Mutating a nanobody against a YdhG-like protein

The target was a YdhG-like domain-containing protein from Youngiibacter, possibly one domain of it.

Target sequence: MADKPKTVEEYVEALPENARRHFMEMMAILSETAPEASISLKWGTPAFSYDRILFTVAAYKKHMNFCPTPSVISECRDELISQKVTDCALQIPYDKPIPAETVRKLAECRIKDLVENDARWM

Starting nanobody, numbered sequentially along the chain: QVQLQESGGGLVQPGGSLRLSCAASGRTSRTPLMSWFRQAPGKEREFVATAIAGRDLRFYADSVQGRFTVSRDNAKNTVYLQMNSLKPEDTAVYYCAIGLAGYSYYEDDYWGQGTQVTVSS

Structure prediction before any mutation:
């Protein structure tokens, strides 16, 4: 049996090919937006962090979830009209392009929320 | 436009090593994801390895894990592929590609011309 991933690299390399490429693009977008954030696994999920978690990205069978917090999802609802969301996450199907400007906006909103208000991730 | 120039291909015996280089030039201010792909005769182009700019994150296809190493020199906007323990099935044209955040990284506009790697006795 394969062990659970211990690094972000192991997590991504264990993904199916279609998910892997999409996930790598997501990692690149978030790395550009938060270049000083650390990247690690939190509860088995890739997470970008300052002192607190900024956001996570979790891969599922046919989509990945980008979670910038419930507060950011709620606050940025207007930006998300054409997107599939949960209470805490933007859902990004692997068969559609990543909505990069939306992702950057949500990530920036989360960064601002943490930096200015010391907002907890959840 | 971004222009990619691959180099370093050649003929090598099984078990040998080669180092490929890919320099990106042009007007893009960012190369957030630089990748290597390869295409063997009669086969579809397949992913080999990638490096994300500004991070120590690298990803590899299962077939090359442990044998190939991708690296970047951000000052030169250049990505390298160190290929060790080469096998005949590694014979292919190797292509460099770059991605722009939020767009398909693997469209025709972002590929080099390719460099031939041949592994044979």
């Amino acid at each position: 049996m394969a062990d659970k991933p211990k690094t972000v690299e192991e997590y991504v390399e264990a993904l199916p090919e279609n998910a892997r490429r999409h996930f790598m693009e997501m990692m690149a977008i978030l790395s550009e937006t938060a270049p000083e954030a650390s990247i690690s696994l939190k509860w088995g999920t890739p997470a970008f962090s300052y002192d607190r978690i900024l956001f996570t990205v979790a891969a599922y069978k046919k989509h990945m979830n980008f979670c910038p917090t419930p507060s950011v999802i709620s606050e940025c609802r207007d930006e998300l009209i054409s997107q599939k969301v949960t209470d805490c996450a933007l859902q990004i199907p692997y068969d559609k392009p990543i909505p990069a400007e939306t992702v950057r906006k949500l990530a920036e909103c989360r960064i601002k929320d943490l930096v200015e208000n010391d907002a907890r991730w959840m | 436009q971004v222009q990619l120039q691959e180099s370093g291909g050649g003929l090598v015996q099984p078990g040998g090593s080669l180092r490929l280089s890919c320099a990106a030039s042009g007007r893009t201010s960012r190369t957030p994801l630089m990748s290597w792909f390869r295409q063997a005769p009669g086969k579809e182009r397949e992913f080999v390895a990638t490096a994300i700019a500004g991070r120590d994150l690298r990803f590899y296809a299962d077939s090359v894990q442990g044998r190939f190493t991708v690296s970047r020199d951000n000052a030169k906007n250049t990505v390298y592929l160190q290929m060790n323990s080469l096998k005949p099935e590694d014979t292919a044209v190797y292509y460099c590609a770059i991605g722009l955040a939020g767009y398909s990284y693997y469209e025709d506009d972002y590929w080099g011309q390719g460099t031939q790697v041949t592994v044979s006795s």

All structures and binding outcomes here came from prediction, and none was measured.

The first step was L57->F in the binder's CDR2. The starting design had no reliable pose, so L57 had no contacts to assign. The predicted binding verdict was unfavorable. The variant could not be placed confidently either, which left the comparison uncertain, and the start remained the parent.

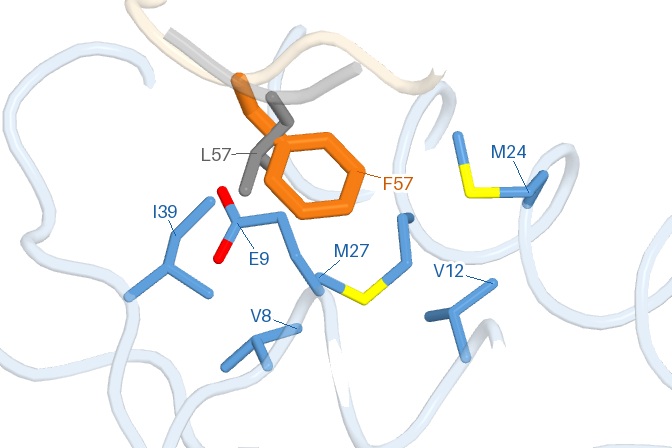
L57->F near target V8, E9, M24 and M27, with the old side chain gray, the new one orange and target residues blue. These views use one predicted model apiece and draw its polar contacts as dashes; the description keeps to bonds found in a majority of the models.

L57->W put a still larger ring at the same unplaced position. The binder's modelled hold on the target was weaker. Again no dependable pose emerged, so there were no contacts to explain the result.

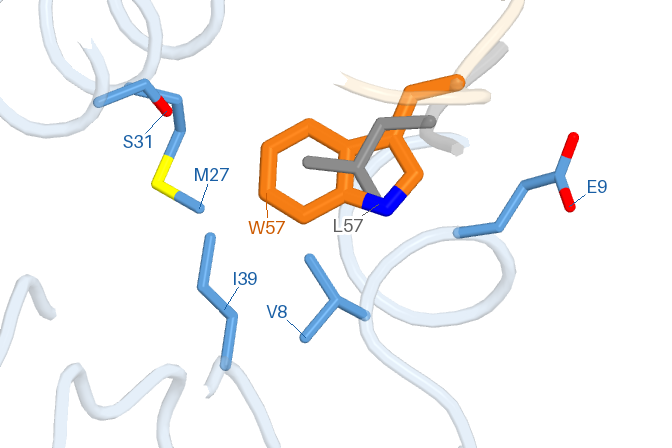
L57->W near target V8, E9, M27 and I39.

The next step combined R30->S in CDR1 with L100->I and Y105->F in CDR3, none of which had known contacts. Together they pushed predicted binding sharply upward, and this variant became the parent. It had a defined pose, in which S30 hydrogen-bonded to target E32, I100 grazed target E25, and F105 lay against target H22, D95, K96 and P97. A plain aromatic ring plausibly suited the histidine and proline there, but no mutation could be credited alone.

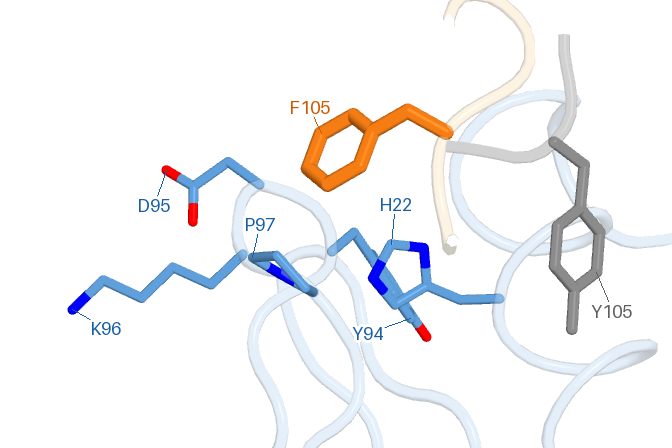
Y105->F beside target H22, D95, K96 and P97, with the old binder laid onto the new pose.

F105->E then replaced the ring at that H22 and P97 patch with a carboxylate. The computed verdict was strongly unfavorable. E105 only brushed target R21, and although binder R55 gained a hydrogen bond to target S31, binder S104 lost its contacts with target E25, P97 and I98. The ring probably helped seat this stretch of CDR3, which an acid close to target D95 would do poorly.

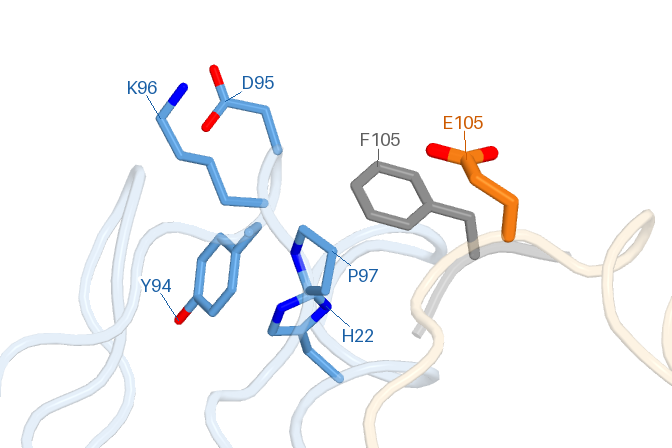
F105->E beside target H22, D95, K96 and P97.

A101->S added a hydroxyl to a CDR3 residue that lightly touched target E25 and R104. The predicted hold was much weaker. S101 made no lasting contact, the backbone of binder Y103 lost its bond to target R21, and binder S104 let go of target E25 and P97. The hydroxyl may have disturbed the shape of the loop.

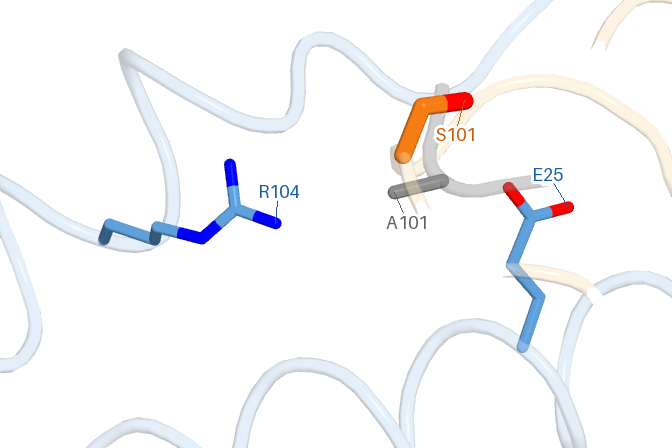
A101->S near target E25 and R104.

R55->F, G99->Q and Y106->E came together. Binder R55 had rested on target S31, P35 and I39 and hydrogen-bonded to the backbone of A34, P35 and A37, while binder G99 had grazed target R21 and Y106 had lain against it. The set drove modelled binding far downward. F55 met target S31, P35, A37 and F48 without the hydrogen bonds, Q99 leaned on R21, and E106 found no stable partner. Binder Y103 and S104 again lost their bonds to target R21 and E25. Disruption of CDR3 may have contributed, but the blame could not be divided.

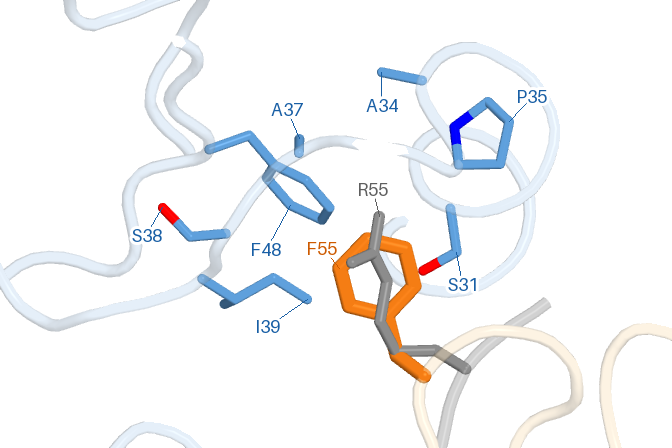
R55->F beside target S31, A34, P35, A37, I39 and F48.

T50->I changed a CDR2 residue that sat against target M24. The predicted verdict was heavily unfavorable, and the pose was no longer reliable. Isoleucine ordinarily makes a good partner for methionine, so the extra bulk or the missing hydroxyl may have been the trouble.

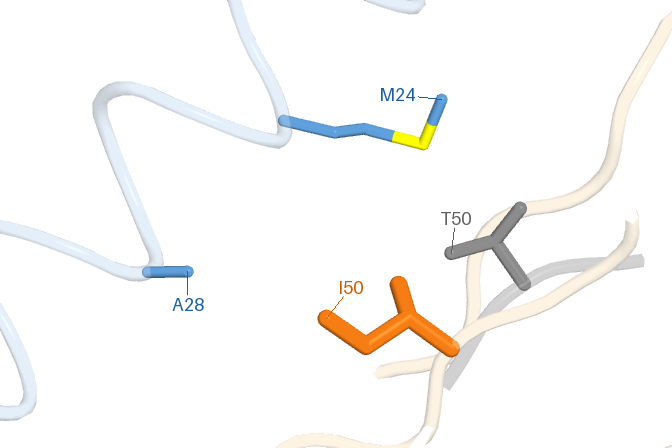
T50->I near target M24 and A28.

Another step combined F59->E, Y103->R and Y106->F. Binder F59 had covered target E9, V12, E13 and M24, while Y103 had bonded to target R21 through its backbone and Y106 had rested on R21. The expected hold was far weaker. E59 touched target V12, R20 and M24, and neither R103 nor F106 kept a steady contact. Binder Y60 lost its backbone bond to target E13, and binder D56 came close to the like-charged target E9. Adding an acid beside target glutamates was a plausible liability, though this step did not isolate it.

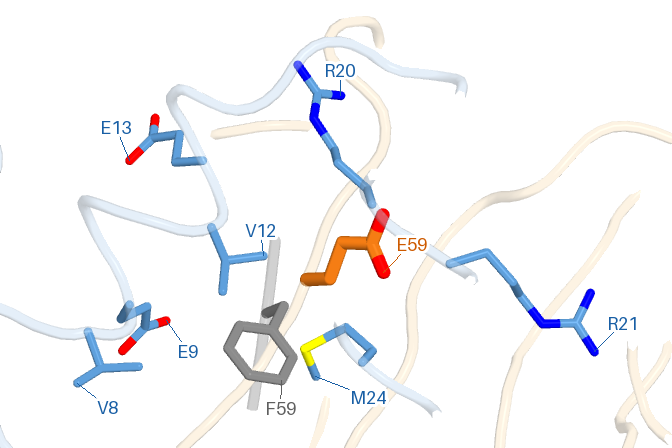
F59->E beside target E9, V12, E13, R20 and M24.

P32->F altered a CDR1 proline that had no regular contact with the target. It pushed predicted binding steeply downward. F32 found no partner either, while binder F47, G102 and S104 lost contacts with target R20, E25 and P97, respectively. The effect was presumably indirect, with the rigid proline helping to shape the binding surface.

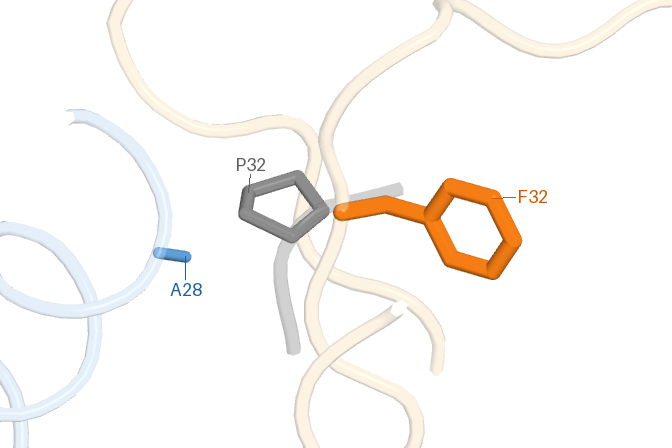
P32->F near target A28.

Y103->F removed the hydroxyl from the CDR3 residue whose backbone bonded to target R21. The computed verdict was strongly unfavorable, and the binder could no longer be placed with confidence. The contacts did not explain this, since phenylalanine offers the same backbone.

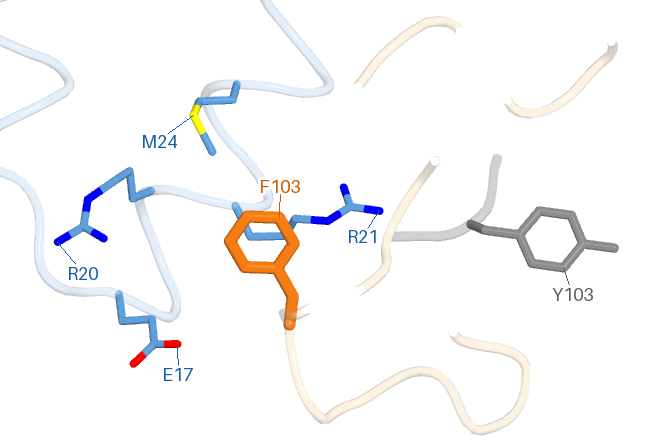
Y103->F near target E17, R20, R21 and M24, with the variant laid onto the earlier design's pose.

T50->N tried a polar amide at the position against target M24. The modelled hold was much weaker, again without a trustworthy pose. With both a greasy and a polar replacement failing, the site seemed to need threonine's particular size and shape.

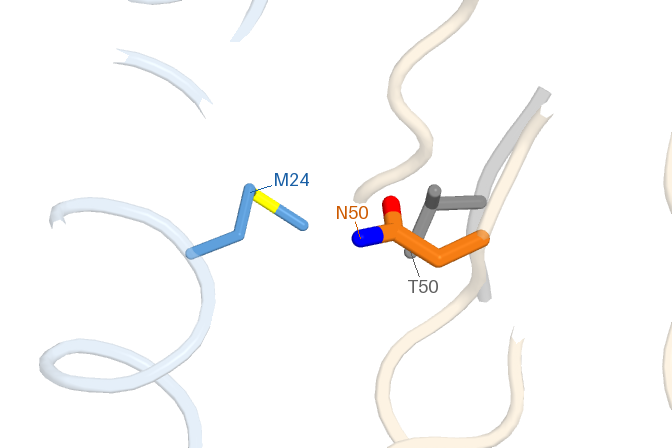
T50->N near target M24.

Y103->S put a small side chain on the residue whose backbone bonded to target R21. It moved predicted binding upward, and this variant became the parent. S103 kept the same bond, so the contacts did not account for the gain. Given the phenylalanine result and the earlier arginine variant, a hydroxyl may have helped the loop while the ring was unnecessary, but that was only an inference.

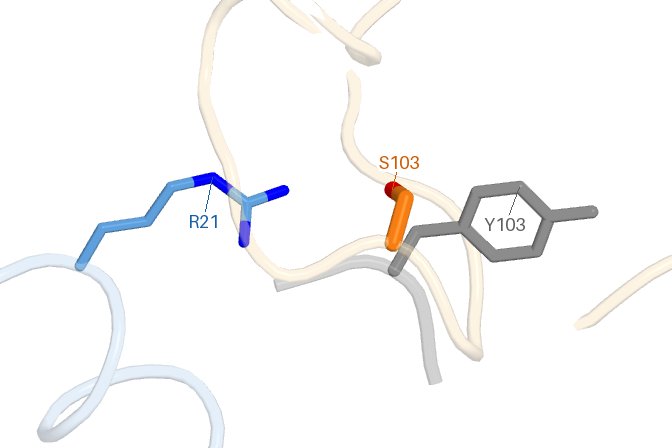
Y103->S beside target R21.

G54->Q gave a side chain to a CDR2 glycine with no persistent target contact. The predicted verdict was neutral, and the parent was kept. Q54 reached target S31 and E32, but such contacts, probably exposed to solvent, seemed to add little.

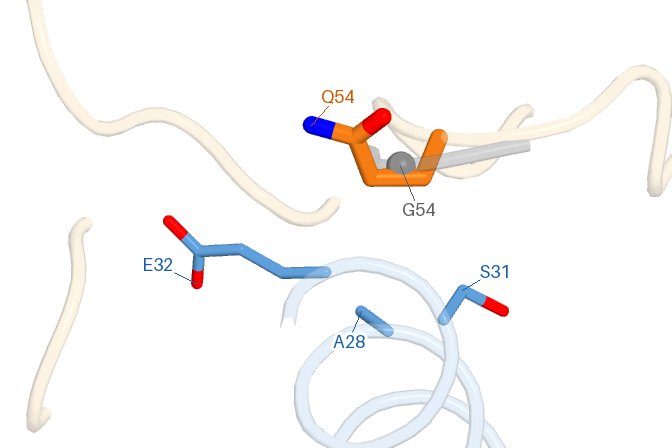
G54->Q near target A28, S31 and E32.

R55->G removed the arginine that lay on target S31 and I39 and bonded to the backbone of A34, P35 and A37. The computed hold was essentially unchanged, and the parent stayed. G55 only skimmed S31, while binder L57 picked up target I39. That may have compensated, or the arginine's bonds may have been worth little more than the cost of shedding water. The result also cast doubt on arginine loss as the cause of the earlier drop with F55.

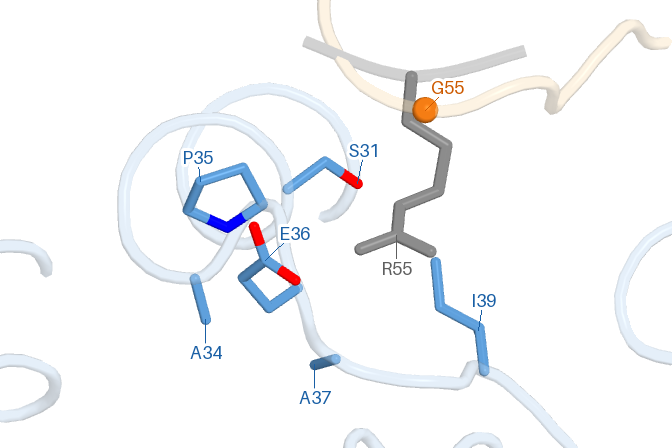
R55->G beside target S31, A34, P35, A37 and I39.

F59->Y added a hydroxyl to the ring covering target E9, V12, E13 and M24. It sent predicted binding far downward. Y59 kept all but E13, and the backbone bond to E13 passed from binder Y60 to D62. Binder I52 left target M27, and binder L57 shifted from target E9 to I39. The site apparently preferred a nonpolar ring, which also fitted the poor showing of the variant carrying E59.

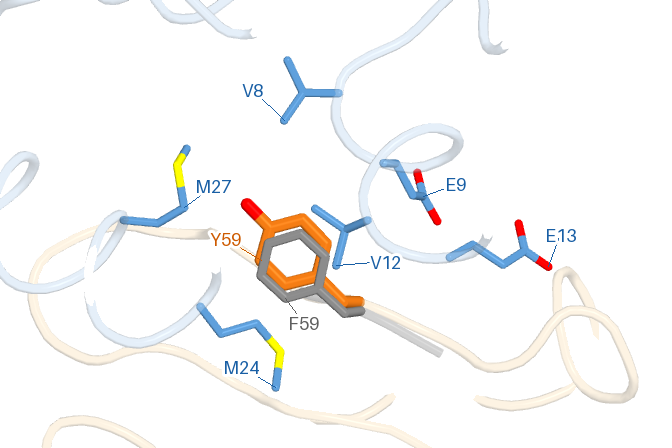
F59->Y beside target E9, V12, E13 and M24.

S104->A took the hydroxyl from a well-connected CDR3 residue. The serine had bonded to target R21 and H22 through its backbone, hydrogen-bonded to E25 and the backbone of I98, and rested on P97. The modelled verdict was unfavorable. A104 kept only the P97 contact. Since even the backbone bonds went, the hydroxyl probably held the loop in register.

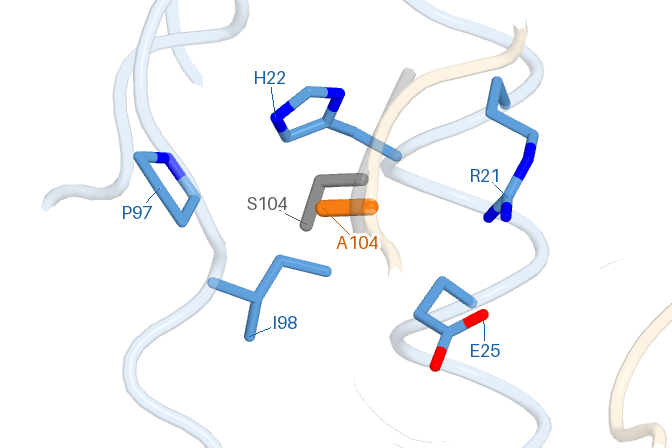
S104->A beside target R21, H22, E25, P97 and I98.

G54->R, G99->S and F105->G were made together. Binder G54 had been free of the target, G99 had grazed target R21, and F105 had covered target H22, D95, K96 and P97. The predicted hold was weaker. R54 reached target E32, S99 and G105 only brushed R21, and binder S104 lost its bond to target I98. Losing the ring was a likely contributor, in keeping with F105->E, although the other mutations could not be separated from it.

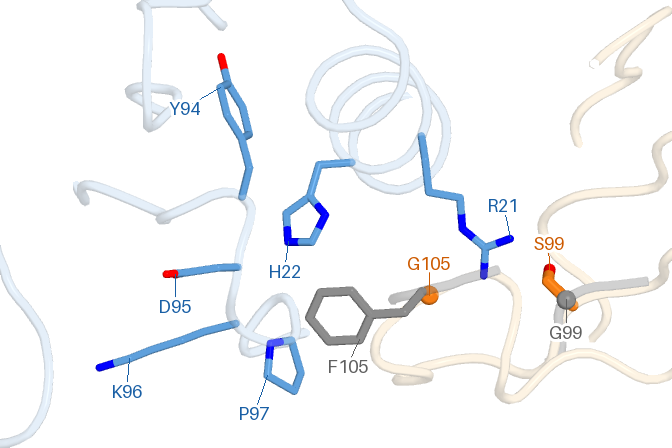
F105->G and G99->S near target R21, H22, D95, K96 and P97.

Y106->T shortened the CDR3 residue that lay against target R21. It pushed expected binding sharply downward. T106 made no steady contact, binder L33 left R21 and met target A28, and binder Q65 and S104 lost their bonds to target E13 and I98. Tyrosine can stack against arginine and may have steadied R21 that way. Glutamate and phenylalanine had also failed to keep this contact, though each came with other mutations.

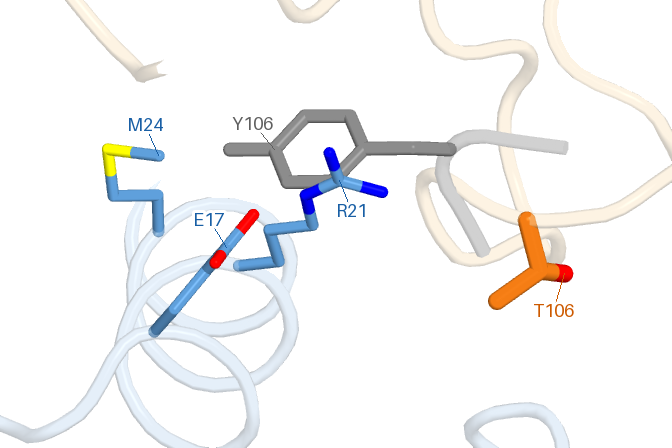
Y106->T near target E17, R21 and M24.

The best design overall carried R30->S, L100->I, Y105->F and Y103->S. Its predicted binding was far better than that of the start, and its interface was modelled with confidence.

Final sequence: QVQLQESGGGLVQPGGSLRLSCAASGRTSSTPLMSWFRQAPGKEREFVATAIAGRDLRFYADSVQGRFTVSRDNAKNTVYLQMNSLKPEDTAVYYCAIGIAGSSFYEDDYWGQGTQVTVSS

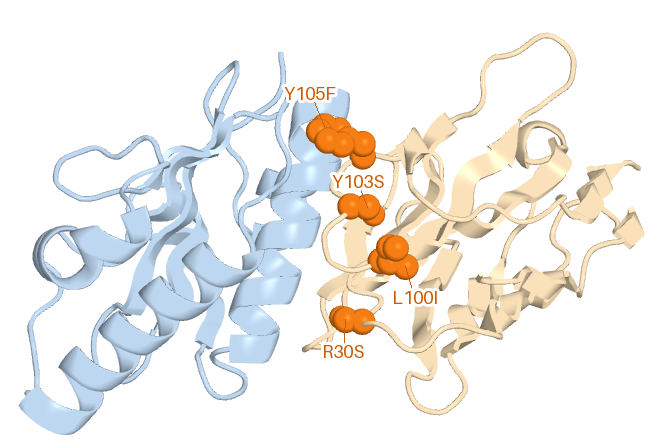
The whole final complex, with the target pale blue, the binder pale orange and the side chains that differ from the start as orange spheres.

The predictions favored a binder that covered the target's helical face around R21, M24 and E25 and reached the loop at D95 to I98. In CDR3 they favored serine at 103, bonding to target R21 through its backbone, and serine at 104, bonding to target E25 and I98. They also favored phenylalanine at 105 against target H22 and P97, and tyrosine at 106 against R21, which formed a salt bridge with binder D109. In CDR2 they favored threonine at 50 on target M24 and phenylalanine at 59 over target V12 and M24. Binder L33, F47, I52, L57, Y60 and Q65 completed the surface, though none was varied in the posed complex.

Binder positions 54 and 55 looked tolerant, despite the hydrogen bonds made by R55. The predictions argued against an acid at 105, a hydroxyl added at 59 or 101, a hydroxyl removed at 103 or 104, and shortening Y106. They also argued against replacing T50, or putting a bulky ring in place of P32, which mattered without any steady contact of its own.